# A minibinder against a PepSY-like protein

The starting design, a 67-residue minibinder, laid its first helix across a β-sheet of the PepSY-like domain-containing protein from Bacteroides acidifaciens and paired its second strand with the sheet's edge. All structures and outcomes here were computed, not measured.

Target: MEVDVEDEGRYAGYTEVDIIHERFGKEVLFNKNGEWVLTSWEVHFSTLPEPVKNRINDTYPGQVDDDDVEYVEEATGCTYYLIDIENSKQDVKISADGQILN

Starting design: NITIEEGVPERLYPILESVFRYVRENGYTDADIKVRLFYEDENGVPRELPLVLRFIGDDDAVFYAIN

A model of the two together, with the target as the first chain:
Amino acid sequence: MEVDVEDEGRYAGYTEVDIIHERFGKEVLFNKNGEWVLTSWEVHFSTLPEPVKNRINDTYPGQVDDDDVEYVEEATGCTYYLIDIENSKQDVKISADGQILN
Amino acid sequence: NITIEEGVPERLYPILESVFRYVRENGYTDADIKVRLFYEDENGVPRELPLVLRFIGDDDAVFYAIN
Repeated sequence: MEVDVEDEGRYAGYTEVDIIHERFGKEVLFNKNGEWVLTSWEVHFSTLPEPVKNRINDTYPGQVDDDDVEYVEEATGCTYYLIDIENSKQDVKISADGQILN
Repeated sequence: NITIEEGVPERLYPILESVFRYVRENGYTDADIKVRLFYEDENGVPRELPLVLRFIGDDDAVFYAIN
């Protein structure tokens, strides 16, 4: 996972923090200087914007479980969904208007 | 302003200040916050540190360990 501290690739040396407030958990990533980088949390595929659901269902029919989606907010202001595709080694990064960003 | 319970490595204090600011700015101050840090220690070894963040006032909080 590209945002996982345990992945020695892009985010090596970063600090991942799970913040759990009552029942809502978020993953928060800080760089080596302690600066906020991004926050992500699990969302259900069925709740996604229609352009996203349409693009994914057209491109990867039957390959996405309802609980295989994370919503990401980056410190840059960029937001997107990360979708785990069955039988694929790569997650799909897709914006709310249905544009694949990979 | 944060107070950090004994036994937390001092090298983590700056990141805990960043966590405090993030939590405060997002308004999660009305209840204790479970905080799990996943970091690399000084030798590059992955570690986990479970804590609780408790706000005493608007700008004052305590981090303490979960046992």

On the helix, Ile15, Val19 and Tyr22 covered a largely hydrophobic patch around target Val17, Ile19, Phe30 and Trp36. On the strand, Lys34, Arg36 and Phe38 made backbone hydrogen bonds with target Ile20, Asp18 and Glu16, respectively. Between them, binder Tyr28, Asp30 and Ile33 met target His21. Each mutant was built on the best design so far, the incumbent, and compared with it.

## Valine at 15, methionine at 40

Valine in place of Ile15 and methionine in place of Glu40 yielded a binder predicted to match the incumbent. The smaller valine still touched target Thr15 and Phe30, and methionine reached target Val5 and Glu6, but binder Tyr22 lost several contacts. Neither change was kept.

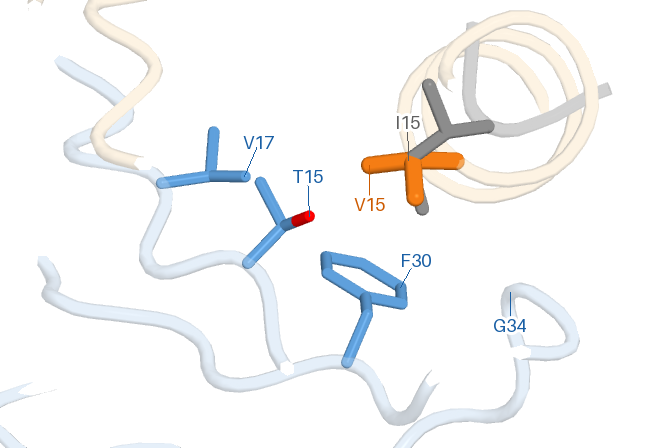
Valine (orange) in place of Ile15 (gray), with target Thr15, Val17, Phe30 and Gly34 in blue. The close-ups each come from a single predicted structure, whose polar contacts are dashed; the discussion ignores those that don't recur across predictions.

## Isoleucine at 19, phenylalanine at 37

With isoleucine in place of Val19 and phenylalanine in place of Leu37, predicted binding weakened sharply. Isoleucine kept valine's partners, but residue 37 left target Val17 for Val5 and Thr15, and the binder shifted. The ring may have been too bulky for leucine's site.

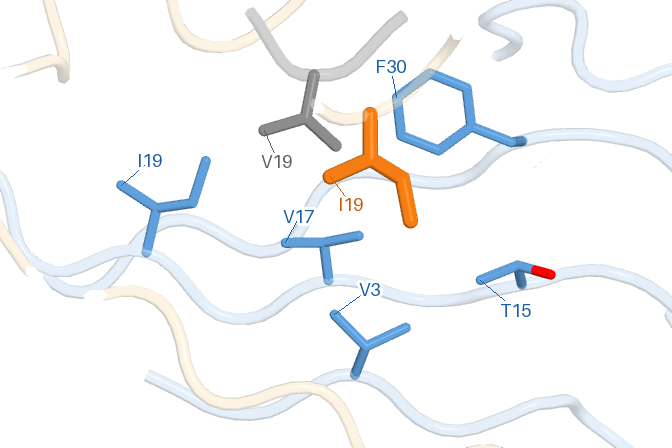
Isoleucine in place of Val19, with target Val17 and Phe30.

## Glutamine at 22, leucine at 34

The mutant with glutamine in place of Tyr22 and leucine in place of Lys34 was computed to be about equal to the incumbent, which stayed. Glutamine only grazed tyrosine's site, while leucine preserved the contacts with target Ile20. New packing elsewhere may have compensated.

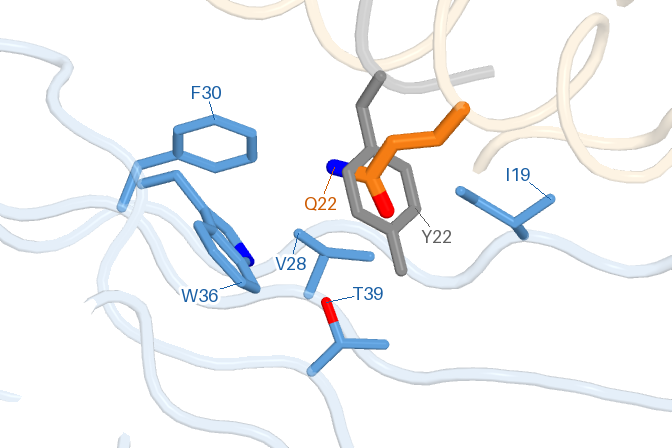
Glutamine in place of Tyr22, with target Val28, Trp36 and Thr39.

## Arginine at 22 and 34

As a result of arginine in place of both Tyr22 and Lys34, predicted affinity fell. Arg22 retained only target Trp36, and Arg34 lost the backbone bond to target Ile20. A charge probably suited the hydrophobic patch poorly, though the loosened strand could also be responsible.

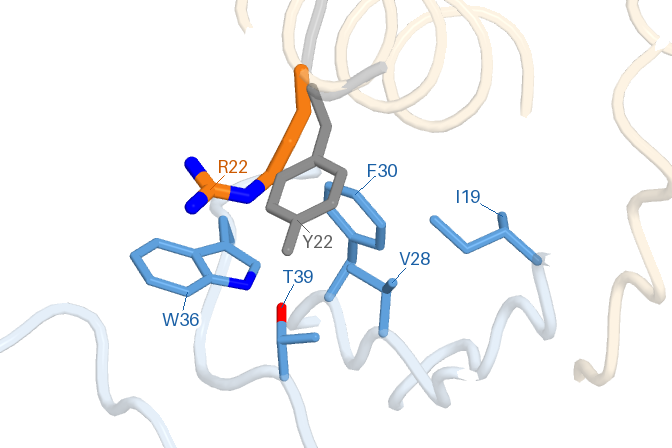
Arginine in place of Tyr22, with target Val28, Trp36 and Thr39.

## Glutamate at 19, methionine at 34

Glutamate in place of Val19 and methionine in place of Lys34 yielded a far looser predicted binder. No reliable pose emerged to explain this, but burying a carboxylate against target Val17 and Phe30 would plausibly be costly.

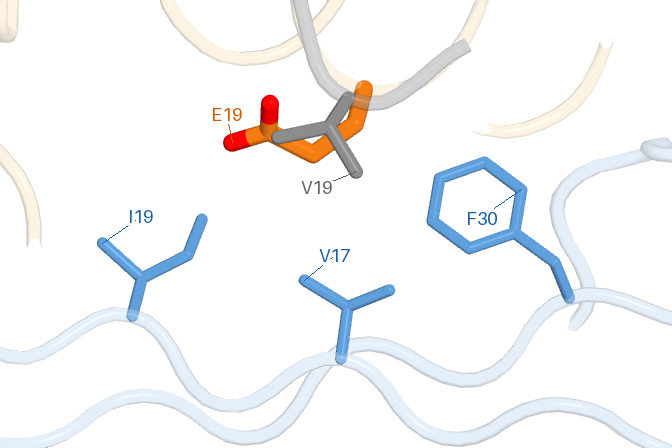
Glutamate in place of Val19, with target Val17, Ile19 and Phe30.

## Valine at 31, glycine at 37

With valine in place of Ala31 and glycine in place of Leu37, modelled binding weakened. Residue 31 remained peripheral. Glycine gave up the packing against target Val17 and, in a shifted pose, made a backbone bond to target Met1. Leucine had probably helped seat the strand.

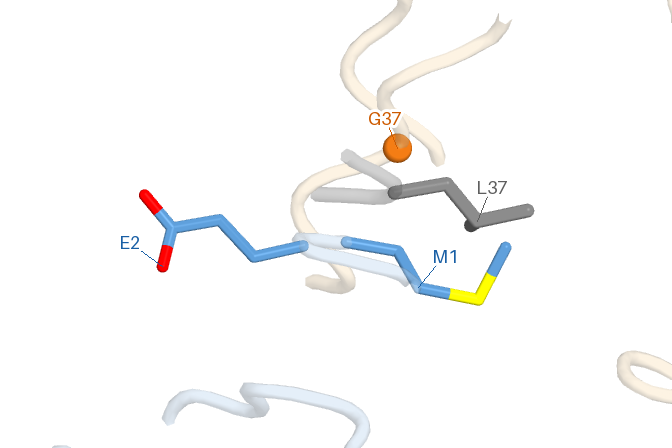
Glycine in place of Leu37, with target Met1 and Glu2 and the old binder overlaid on the new pose.

## Leucine at 19 and 38

Set against the incumbent, leucine in place of both Val19 and Phe38 was predicted to make little difference, and was not kept. Leu19 still covered target Val17 and Phe30, while Leu38 held target Glu16 but lost Asp18. Both sites apparently tolerated another hydrophobic residue.

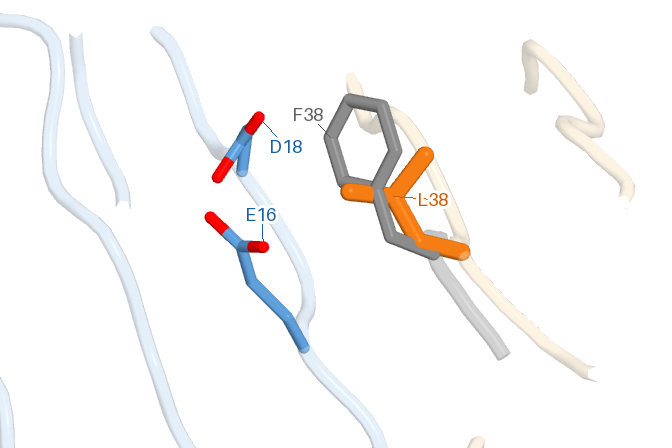
Leucine in place of Phe38, with target Glu16 and Asp18.

## Isoleucine at 37, tyrosine at 38

As a result of isoleucine in place of Leu37 and tyrosine in place of Phe38, predicted affinity rose. Isoleucine, whose branched shape suits strands, stayed on target Val17. Tyrosine kept the ring's packing and added a hydrogen bond to target Asp18, which lost its salt bridge with binder Arg36. Either change could explain the gain, and this mutant became the incumbent.

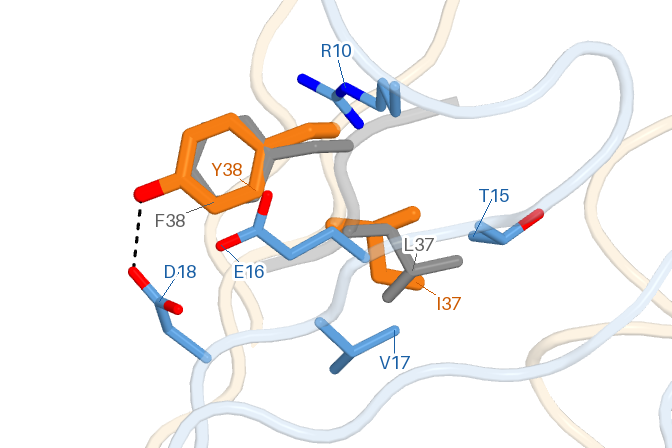
Tyrosine in place of Phe38 and isoleucine in place of Leu37, with target Glu16, Val17 and Asp18.

## Isoleucine at 21, methionine at 33

Isoleucine in place of Arg21 and methionine in place of Ile33 yielded a looser predicted binder. Residue 21 lost a glancing contact with target Gly34, and binder Tyr22 left target Phe30. Methionine reached target Ile19 as well as His21, evidently without making up the difference.

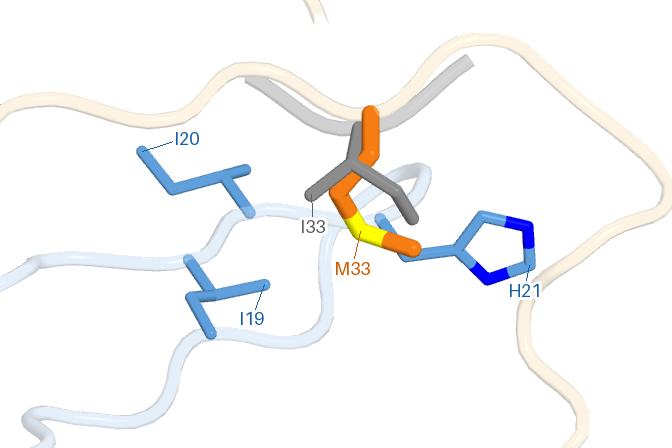
Methionine in place of Ile33, with target Ile19, Ile20 and His21.

## Serine at 22, glutamate at 36

With serine in place of Tyr22 and glutamate in place of Arg36, computed binding weakened greatly. Serine made no lasting contact, and glutamate kept the backbone bond but brought negative charge beside target Asp18. Lost packing and repulsion probably combined.

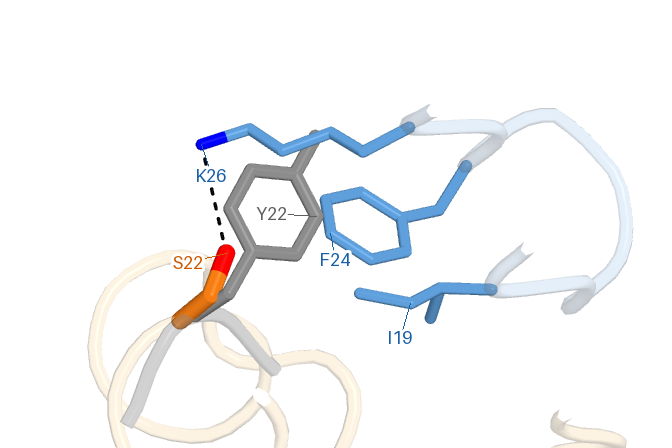
Serine in place of Tyr22, with target Ile19, Phe24 and Lys26 and the old binder overlaid on the new pose.

## Valine at 15, arginine at 34

The mutant carrying valine in place of Ile15 and arginine in place of Lys34 was predicted to be worse than the incumbent. Valine retained target Thr15 and Phe30, and arginine kept the backbone bond to target Ile20 while adding packing there. These contacts did not explain the decline.

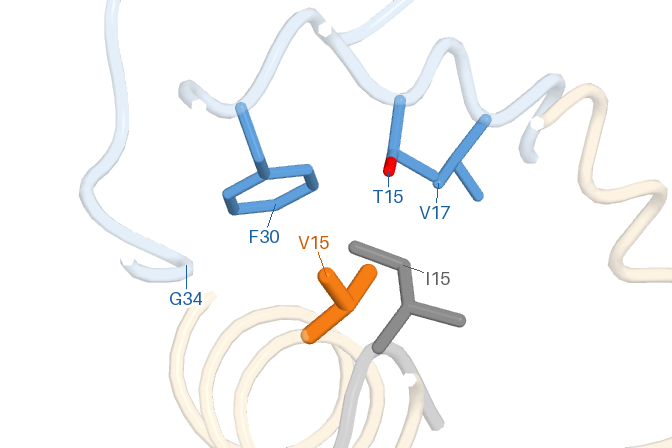
Valine in place of Ile15, with target Thr15 and Phe30.

## Methionine at 33, glutamate at 36

Methionine in place of Ile33 and glutamate in place of Arg36 resulted in a loss of predicted affinity. Methionine again reached target Ile19, but glutamate sat near target Asp18, presumably repelling it, and binder Tyr22 lost much of its packing.

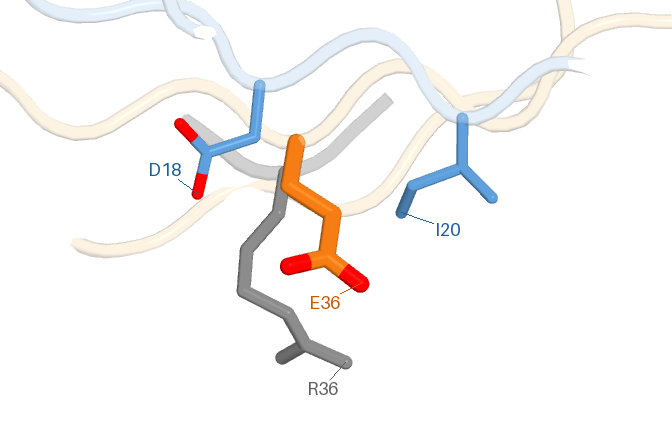
Glutamate in place of Arg36, with target Asp18 and Ile20.

## Tyrosine at 21, methionine at 33

Tyrosine in place of Arg21 and methionine in place of Ile33 yielded a binder expected to hold more loosely. Tyrosine found no stable partner, methionine added target Ile19, and binder Tyr22 again left target Phe30. Every Met33 mutant had declined, suggesting that the stiffer isoleucine fitted better, although the change was never tested alone.

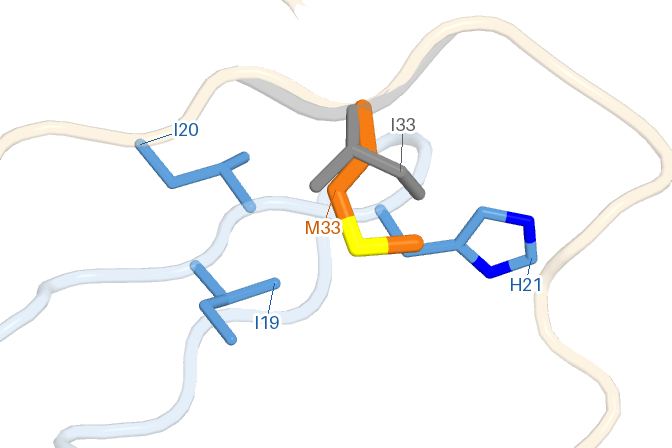
Methionine in place of Ile33, with target Ile19 and His21.

## Alanine at 18, histidine at 22

With alanine in place of Ser18 and histidine in place of Tyr22, predicted binding weakened. Alanine, lacking a hydroxyl, lost the hydrogen bond to the backbone of target Gly34. Histidine still bonded to target Thr39, but its smaller ring missed target Ile19 and Phe30. Either loss may have mattered.

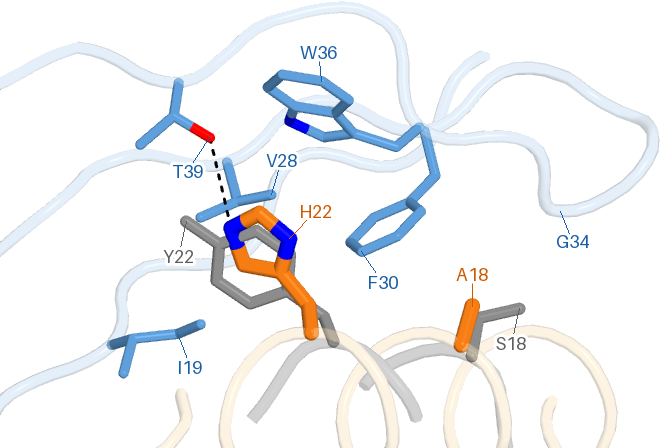
Histidine in place of Tyr22 and alanine in place of Ser18, with target Phe30, Gly34 and Thr39.

## Valine at 15, threonine at 30

Compared with the incumbent, valine in place of Ile15 and threonine in place of Asp30 fared worse in prediction. Valine kept the same partners. Threonine removed a like charge near target Glu22 but sacrificed the hydrogen bond to target His21, perhaps a poor trade. Binder Tyr22 also lost contacts.

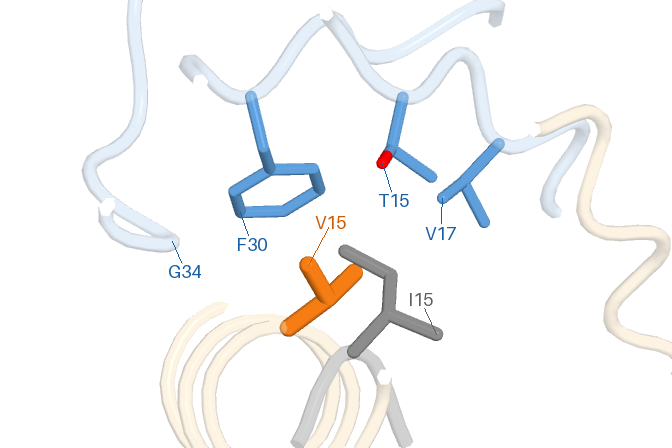
Valine in place of Ile15, with target Thr15, Val17 and Phe30.

## Methionine at 28 and 34

As a result of methionine in place of both Tyr28 and Lys34, predicted affinity increased, and both changes were kept. Met28 still lay against target His21, without tyrosine's hydrogen bond to target Lys26, and Met34 preserved the backbone bond to target Ile20. The contacts left the gain unexplained.

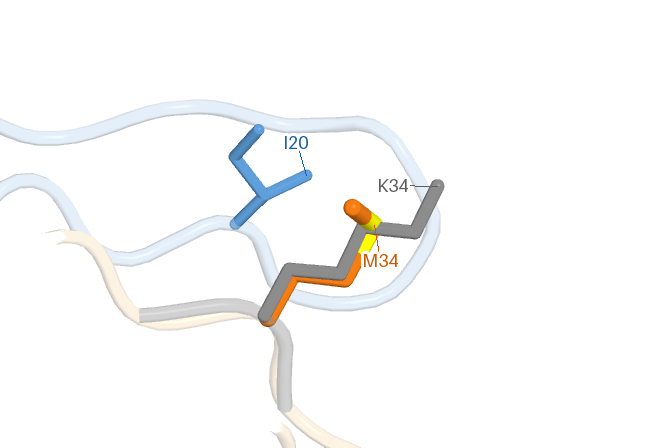
Methionine in place of Lys34, with target Ile20.

## The final design and the target's preferences

The best design carried Met28, Met34, Ile37 and Tyr38. It was predicted to bind far better than the starting design, through a confidently modelled interface.

Final design: NITIEEGVPERLYPILESVFRYVRENGMTDADIMVRIYYEDENGVPRELPLVLRFIGDDDAVFYAIN

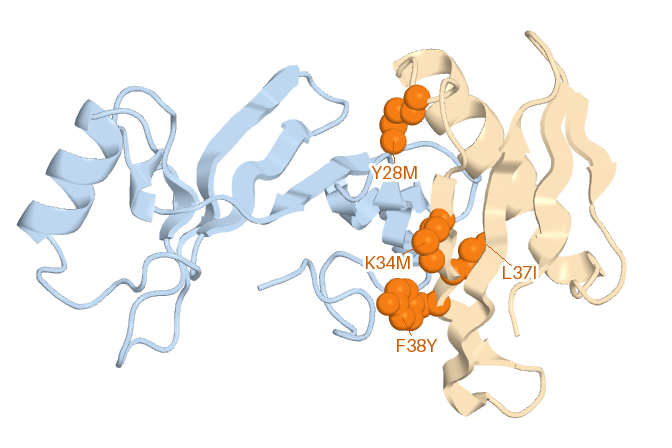
The final complex, with the target pale blue, the binder pale orange and the changed side chains as orange spheres.

Because changes came in pairs, preferences at single positions remain inferences. On the binder's helix, the predictions favored hydrophobic residues at 15 and 19 over target Phe30, serine at 18 bonding to target Gly34, and tyrosine at 22 spanning the patch to target Thr39, although glutamine was tolerated there once. Around target His21, they favored binder Met28, Asp30 and Ile33.

On the binder's strand, they favored backbone pairing through Met34, Arg36 and Tyr38, with a branched aliphatic residue at 37 on target Val17 and the tyrosine hydroxyl reaching target Asp18. They argued against binders with charge at 19 or 22, methionine at 33, arginine at 34, glutamate at 36, and either glycine or phenylalanine at 37.